The target is the two-component response regulator ORR41 from Oryza sativa subsp. japonica.

Target sequence: MARKMIRVLLVEDEEINRVVARAALKAAGGGDVVDEAENGEVAVQRVRDAAAPYDLVLMDKQMPVMDGHEATRRIRGMGVTTPIVAVSSDGLPADVDAFITAGADDFTSKPLSKEKLGVILAKFRLA

Starting antibody Fv, numbered sequentially along each chain: VH: EVTLKESGPALVKPTQTLTLTCTFSGFSSKDEEIVAGWIRQPPGKALEWLANIFLENNKRYNPSLKNRLTISKDTSKNQVVLTMTNMDPVDTATYYCARVERLTFDVWGQGTMVTVSS VL: DIQMTQSPSSLSASVGDRVTITCLASEDIFSQLAWYQQKPGKAPKLLIYAASRLQSGVPSRFSGSGSGTDYTLTISSLQPEDFATYYCQQYNEYPLTFGGGTKVEIK

Folding the sequences together gives this model.
């Protein structure tokens, strides 16, 4: 039986951060399918339009057009149960609280590493 | 200070269709889109989830009642409507509507008791 | 379907007691759990979401803990207004399911 592919939505407005995240995801075993969104509005559209549900959403906090907090609220407002892990540069407790209040499942700090993503994937039984 | 109120018949006969309306009030903005659900509770028993209606008209139903339930919303009236076909005495319960936030029910109506009896 | 089992089904306690209610999920729900309080003749009230996060306006004597399949609601010092029935609810997957309830009665 073939291993089930892990489908990740990576929401990050800076290209260099997306490159780093994709490499870390691949190294952690979660990079089978990685779709990218450069802001929250595109993220919501990706979730709406996906042919198959994502297994994990990595949601950056601050982005132009629509920030991660509002995107998280919108995704949950669509009835989606997919794990959403908030990603932030500084990991301040207030940021963590705001994301959990919006409906995120967990939080991690930048940079995304193989080790951090390994913990996340294991927590949600994805690897 | 969002508030919800259920309305509908207190008594229905077996086989009839129940229609319940939930009216939202107290929105601070006309832009707020309704995300709501329905939960019932038979007398002295536990809560049972029935259906949710989400943004963009996305809907989820309790599969044990799926073919009997229809949920819809009328944004112009701030209303959510539940229809349940082929009512039976075992469906006697208090029916609650609730606002959905983070997939939880953070604001509830007072409930409306529906008795199914000949 | 994820079944939620609450224990005990009822308990008697005095004002000032520490009360603990347990909710067991039939499979891992990843802390996607809410607790509700319901007084007789009233609608349920959300107390806790995400297993441990207090809803706005809920007194700090209420707390939630747990992970995986095992979750706990604790009332650190029971007050007269806390005599009610408590329900857990998982929202990890559809259908959304509630526990059977725990009735907290005055001793």
């Amino acid at each position: 039986m073939a291993r089930k592919m892990i489908r990740v939505l990576l929401v990050e407005d800076e290209e260099i951060n997306r490159v780093v995240a994709r490499a870390a995801l691949k190294a952690a075993g979660g990079g089978d399918v990685v779709d990218e969104a450069e802001n929250g509005e595109v993220a919501v559209q990706r979730v709406r339009d996906a042919a198959a549900p994502y297994d994990l959403v990595l949601m950056d906090k601050q982005m132009p057009v629509m920030d991660g907090h509002e995107a998280t609220r919108r995704i949950r407002g669509m009835g989606v149960t997919t794990p959403i892990v908030a990603v932030s540069s500084d990991g301040l407790p207030a940021d963590v609280d705001a994301f959990i209040t919006a409906g995120a499942d967990d939080f991690t700090s930048k940079p995304l590493s193989k080790e951090k993503l390994g913990v996340i994937l294991a927590k949600f039984r994805l690897a | 200070e969002v508030t919800l109120k259920e309305s509908g018949p207190a008594l229905v006969k077996p086989t009839q269709t129940l229609t319940l309306t939930c009216t939202f009030s107290g929105f601070s903005s006309k832009d707020e889109e309704i995300v709501a659900g329905w939960i019932r509770q038979p007398p002295g028993k536990a809560l049972e989830w029935l259906a949710n209606i989400f943004l963009e008209n996305n809907k989820r139903y309790n599969p044990s009642l799926k073919n009997r339930l229809t949920i819809s919303k009328d944004t112009s009236k701030n209303q959510v409507v539940l229809t349940m076909t082929n009512m039976d005495p075992v469906d006697t319960a208090t029916y609650y509507c609730a606002r959905v936030e983070r997939l939880t029910f953070d604001v509830w109506g007072q409930g409306t008791m529906v008795t199914v009896s000949s | 379907d994820i079944q939620m089992t609450q224990s005990p089904s009822s308990l008697s306690a005095s004002v000032g007691d520490r009360v603990t209610i347990t909710c067991l999920a039939s499979e891992d729900i990843f802390s996607q759990l809410a607790w509700y309080q319901q007084k007789p003749g009233k609608a349920p009230k959300l107390l806790i979401y995400a297993a441990s996060r207090l809803q706005s306006g809920v007194p700090s004597r209420f707390s939630g803990s747990g992970s995986g399949t095992d979750y706990t609601l604790t009332i650190s010092s029971l007050q007269p207004e806390d005599f009610a029935t408590y329900y857990c609810q998982q929202y990890n997957e559809y259908p959304l399911t509630f526990g059977g309830g725990t009735k907290v009665e005055i001793k």

Every structure and binding effect described here is predicted by computation, and none is measured.

Q: What happens when the starting design takes VH D31N, VH F54G and VL N92P together?

A: Predicted binding becomes much stronger, and all three edits are carried forward. In CDR-L3, VL N92 only grazes the target's loop residue T81, whereas P92 hydrogen-bonds to it through its backbone. Proline may hold the loop in a suitable shape. In CDR-H2, VH F54G removes a ring lying against target G77, M78 and G79, while VH 31 has no lasting contact in either form. This candidate alone cannot divide the credit.

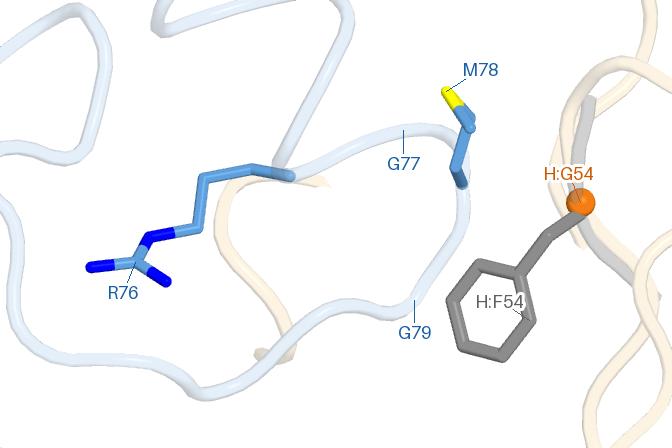
VH F54G beside target R76, G77, M78 and G79, with the old side chain gray, the new one orange and target residues blue. Only one of the repeated predictions is pictured each time, with dashes for its possible hydrogen bonds; the text follows the consensus of the predictions, so the two can differ.

Q: What does VL L96F do on top of that?

A: It makes predicted binding slightly stronger and is kept. The CDR-L3 leucine has no steady contact, but the larger phenylalanine just reaches target T81. VH L103 also settles against target R76, and VL D28 against target R125, so the benefit may be indirect.

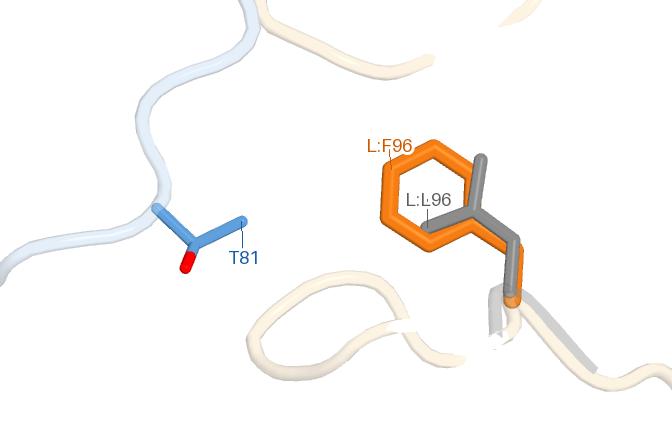
VL L96F near target T81.

Q: Suppose VH G54F puts the ring back?

A: Predicted binding is about the same, so glycine stays. Where glycine only brushes target G77, phenylalanine covers G77, M78 and G79. However, VH E33 loses a salt bridge to target R74, and VH L55 and E56 lose some packing. The gains and losses may cancel.

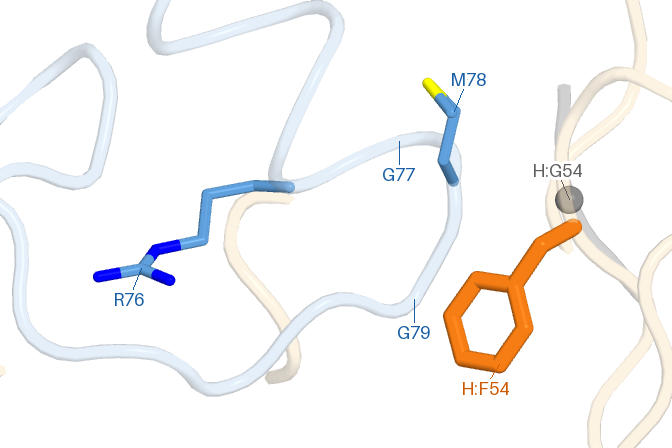
VH G54F with target R76, G77, M78 and G79.

Q: And if the only edit is VL P92N?

A: Predicted binding is far weaker, and proline stays. P92 bonds to target T81 through its backbone, but with asparagine the antibody cannot be placed reliably, so there are no new contacts to read. This isolated reversal points to VL 92 as a major source of the first candidate's gain.

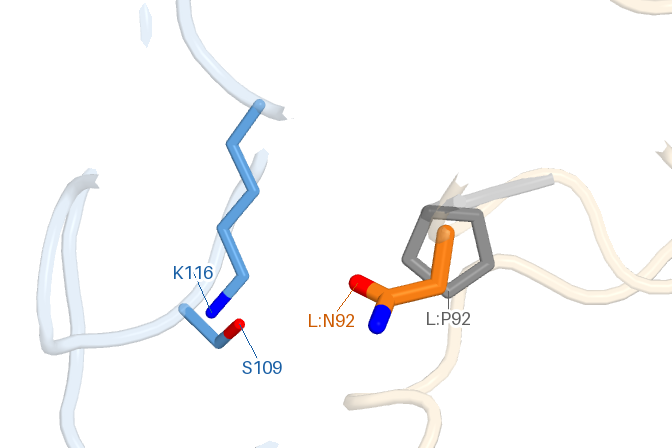
VL P92N, with the old binder laid onto the new pose and target S109 and K116 drawn.

Q: How do VH N31D, VL Q32R and VL F96R fare together?

A: They leave predicted binding essentially unchanged and are set aside. In CDR-L1, VL R32 turns glutamine's hydrogen bond with target D105 into a salt bridge and also bonds to the backbone of target T81. Its positive charge lies near target R76, though, which may offset the attraction. VH 31 still lacks a steady contact, and VL 96 still only skims T81.

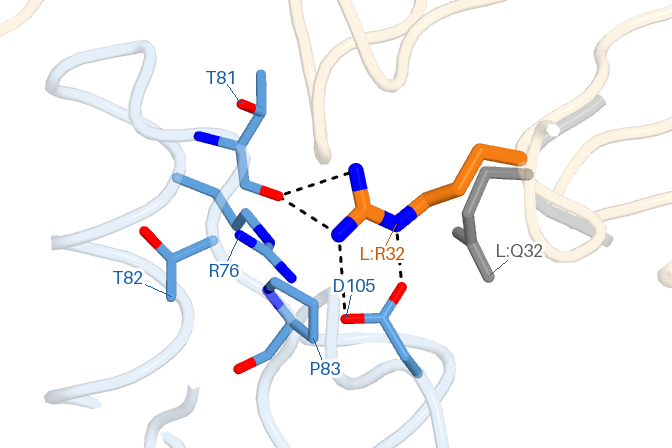
VL Q32R among target R76, T81, T82, P83 and D105.

Q: What about pairing VH G54F with VL R53Y?

A: There is little change in predicted binding, and neither edit is kept. The VH ring again covers target G77 to G79. In CDR-L2, VL R53 forms a salt bridge with D97 and leans on I100, both in a target helix. Tyrosine lies against both and hydrogen-bonds to D97, plausibly a fair exchange.

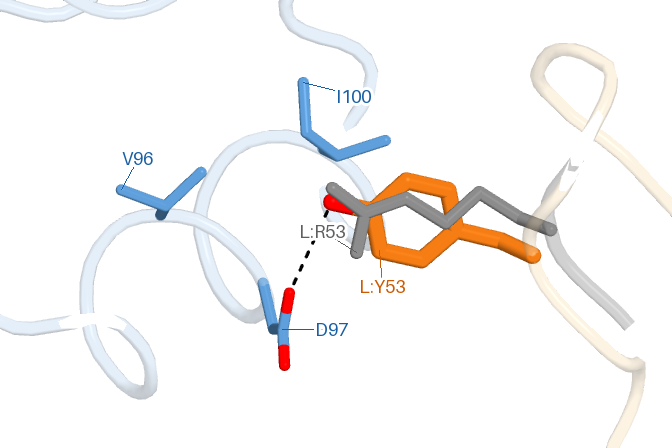
VL R53Y beside target V96, D97 and I100.

Q: And VH G54F with VL P92R?

A: Predicted binding is slightly stronger, making this the best design so far. VL R92 keeps the backbone hydrogen bond to target T81, so that bond does not require proline. VH F54 regains its contacts, and VH N58 bonds to the backbone of target M78, while VH R60 loses its bond to target G79. Since G54F alone is neutral, the gain probably involves the arginine, although its contacts do not show how.

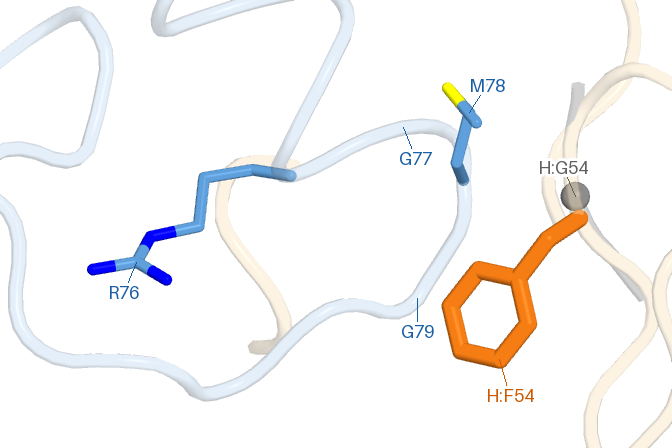
VH G54F alongside target R76 through G79.

Q: Where do VH L55M and VL R53W take this design?

A: Predicted binding holds level, and the candidate is passed over. In CDR-H2, VH L55 rests against target R74, G77 and M78. Methionine retains only G77, including the backbone-to-backbone hydrogen bond. VL W53 trades the salt bridge to target D97 for a hydrogen bond and spreads over target V96 and I100. Added nonpolar contact there may balance what methionine gives up.

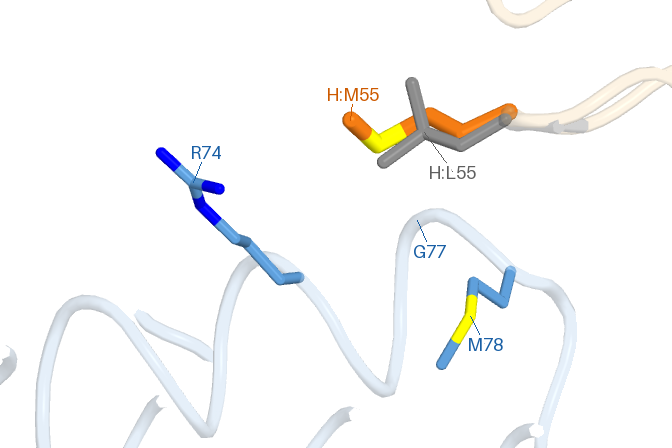
VH L55M with target R74, G77 and M78.

Q: What comes of VL R53Y with VL E93D?

A: Predicted binding is much as before, so the design stays as it is. Tyrosine again hydrogen-bonds to target D97 and contacts I100, and neither acid at VL 93 engages the target steadily. A positive charge at VL 53 appears to be optional.

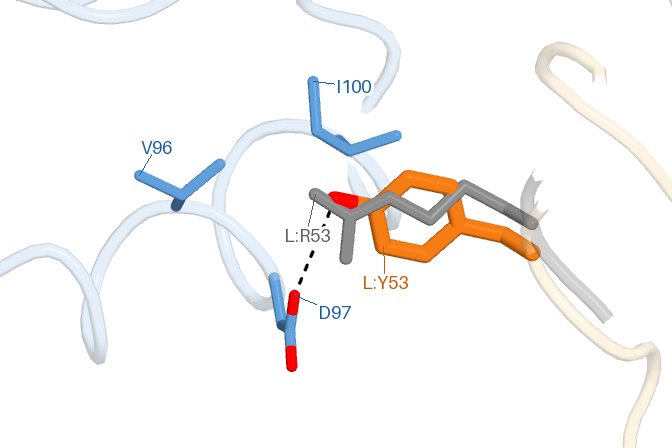
VL R53Y facing target V96, D97 and I100.

Q: How does a candidate with VL Q32R, VL R92N and VL F96L compare?

A: It roughly ties in predicted binding and is not adopted. VL N92 loses the hydrogen bond to target T81, and VL L96 loses its faint contact there. Meanwhile VL R32 bonds to the T81 backbone and pairs with target D105, despite the nearby charge of target R76. One hold on T81 may be substituting for another.

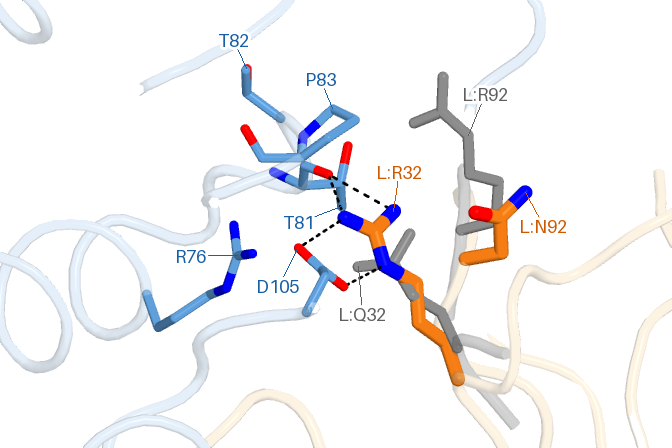
VL Q32R and VL R92N around target R76, T81, T82, P83 and D105.

Q: What if VL Q32R and VL R92N come with VH K30P instead?

A: Again predicted binding hardly moves, and nothing is carried forward. VH 30, in CDR-H1, has no lasting contact as lysine or proline. VL N92 only grazes target T81, while VL R32 bonds to the backbones of target T81 and T82 and forms the D105 salt bridge. The same compensation would fit.

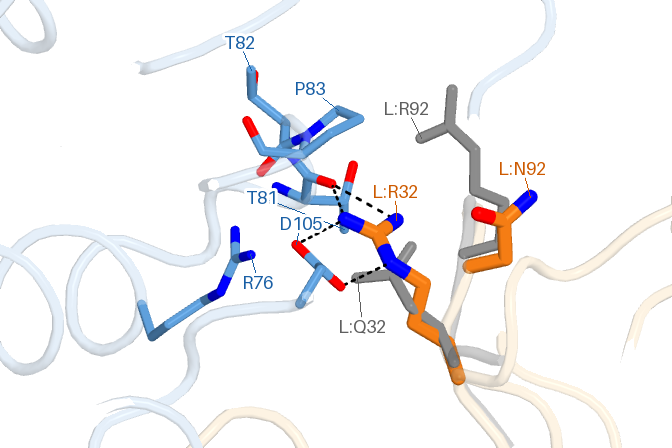
VL Q32R and VL R92N with target R76, T81 to P83, and D105.

Q: Now take VH K30P and VL R92N with VL Y94F. What follows?

A: Weaker predicted binding follows, and the edits are dropped. VL 92 loses its bond to target T81, this time with no arginine at VL 32. VL F94 still lies against T81 but lacks the tyrosine hydroxyl, and the hydrogen bond to the backbone of target G79 disappears. VH 30 remains uninvolved. Either CDR-L3 loss could contribute.

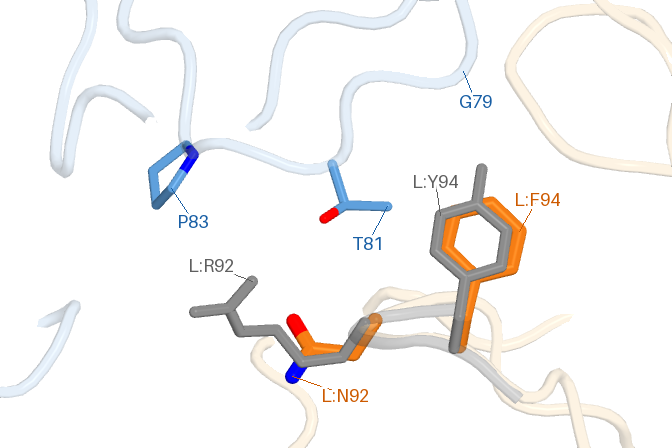
VL Y94F and VL R92N near target G79, T81 and P83.

Q: What is the effect of VH F54Q, VH E56F and VL F30L?

A: Predicted binding weakens, so the best design so far stands. VH Q54 keeps contact with target M78 and G79 but loses G77. VH F56 lies against target V44, R48 and M78, yet cannot form glutamate's salt bridge with R48. The smaller VL L30 still meets target F124 but no longer R125. Each edit gives something up, and their costs cannot be separated.

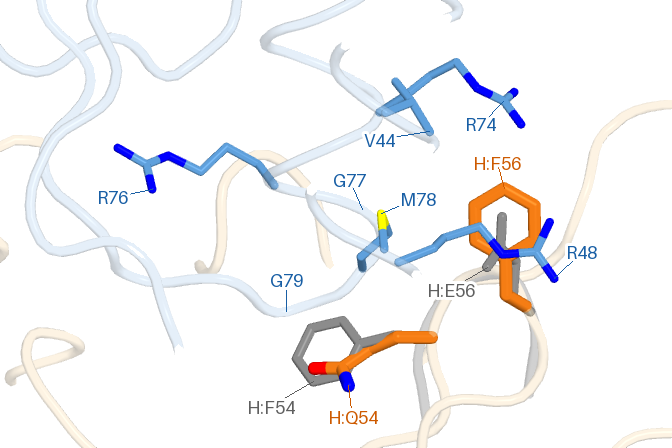
VH F54Q and VH E56F among target V44, R48, R74 and R76 to G79.

Q: How about VL F30D with VL Y49H?

A: This candidate is predicted to bind far more weakly and is discarded. Beforehand, VL F30 rests on target F124 and R125, and the framework residue VL Y49 lightly meets target I100 and T101. Afterwards the complex is too uncertain to interpret. A charged aspartate probably suits the nonpolar F124 ring poorly, but the histidine may share the blame.

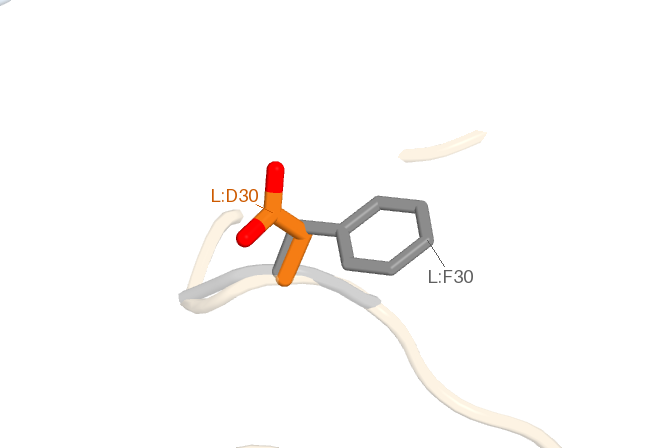
VL F30D, with the old binder laid onto the new pose and no target residue close enough to draw.

Q: What does VL R92N do by itself?

A: It gives weaker predicted binding, and arginine stays. The backbone hydrogen bond to target T81 fades to a glancing contact. Elsewhere, VH N58 loses its bond to target M78 and VL F30 slips off target R125. This cost supports the inference that VL Q32R compensates for asparagine when the two occur together. It also means the earlier decline with VL Y94F cannot be pinned on the missing hydroxyl.

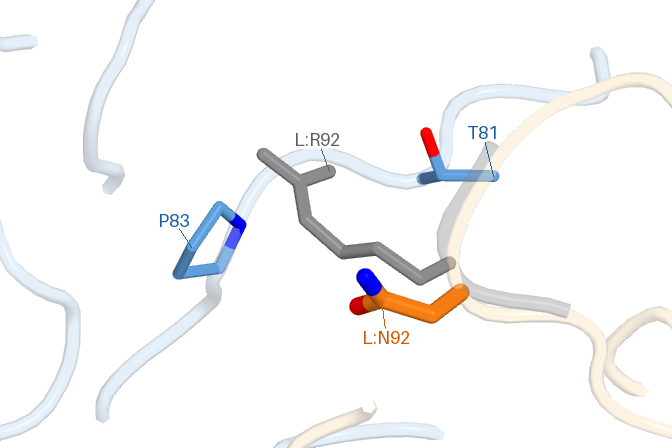
VL R92N beside target T81 and P83.

Q: What happens with VH E56Y, VH N58I and VL Y91T?

A: Predicted binding is comparable, and the edits are not taken up. VH Y56 exchanges the salt bridge with target R48 for broader contact with target V44, R48 and M78. VH I58 replaces a hydrogen bond to the M78 backbone with nonpolar contact, and VL 91 only brushes target T81 either way. Packing may be able to stand in for polar bonds on this patch.

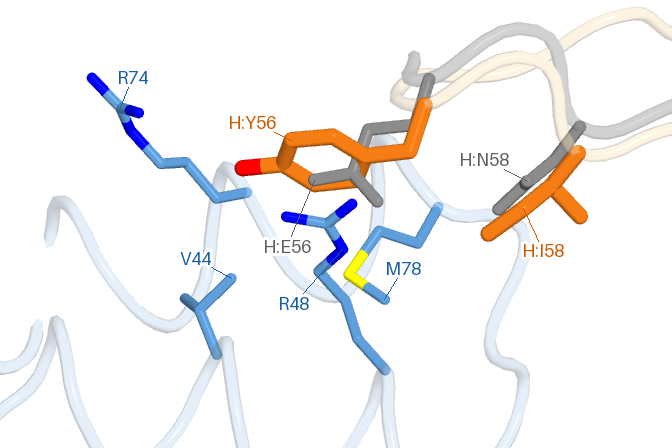
VH E56Y and VH N58I with target V44, R48, R74 and M78.

The best design overall is the candidate made with VH G54F and VL P92R. It differs from the start by VH D31N, VL N92R and VL L96F, and has far stronger predicted binding and a confidently modelled interface.

Its sequence: VH: EVTLKESGPALVKPTQTLTLTCTFSGFSSKNEEIVAGWIRQPPGKALEWLANIFLENNKRYNPSLKNRLTISKDTSKNQVVLTMTNMDPVDTATYYCARVERLTFDVWGQGTMVTVSS VL: DIQMTQSPSSLSASVGDRVTITCLASEDIFSQLAWYQQKPGKAPKLLIYAASRLQSGVPSRFSGSGSGTDYTLTISSLQPEDFATYYCQQYREYPFTFGGGTKVEIK

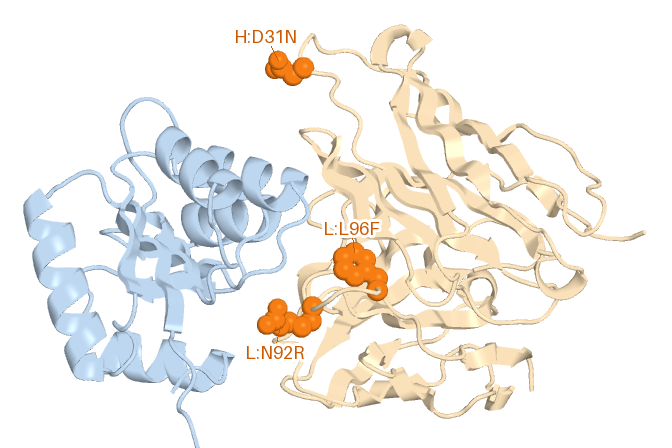
The whole final complex, with the target pale blue, the binder pale orange and side chains that differ from the start as orange spheres.

The predictions favor, above all, a hold on the target loop around G79 and T81. At VL 92, arginine and proline both support a backbone hydrogen bond to T81. Asparagine is best avoided there, although arginine at VL 32, reaching T81 and target D105, appears to cover for it. VL Y94 and the nonpolar VH L103 lie against the same loop, and phenylalanine at VL 96 has a slight edge over leucine.

Around that loop, the favored design sets VH L55 against target R74, G77 and M78, VH R102 against target T101, and VL Q32 within hydrogen-bonding reach of D105, though none of these is varied alone. VL 53 seems to accept large side chains that both hydrogen-bond to target D97 and cover I100, and the ring at VH 54 looks dispensable. VH E56 pairs with target R48, but tyrosine is tolerated in combination. The predictions also favor keeping the aromatic VL F30 against target F124 and R125: both candidates that replace it have weaker predicted binding, though each carries other edits too.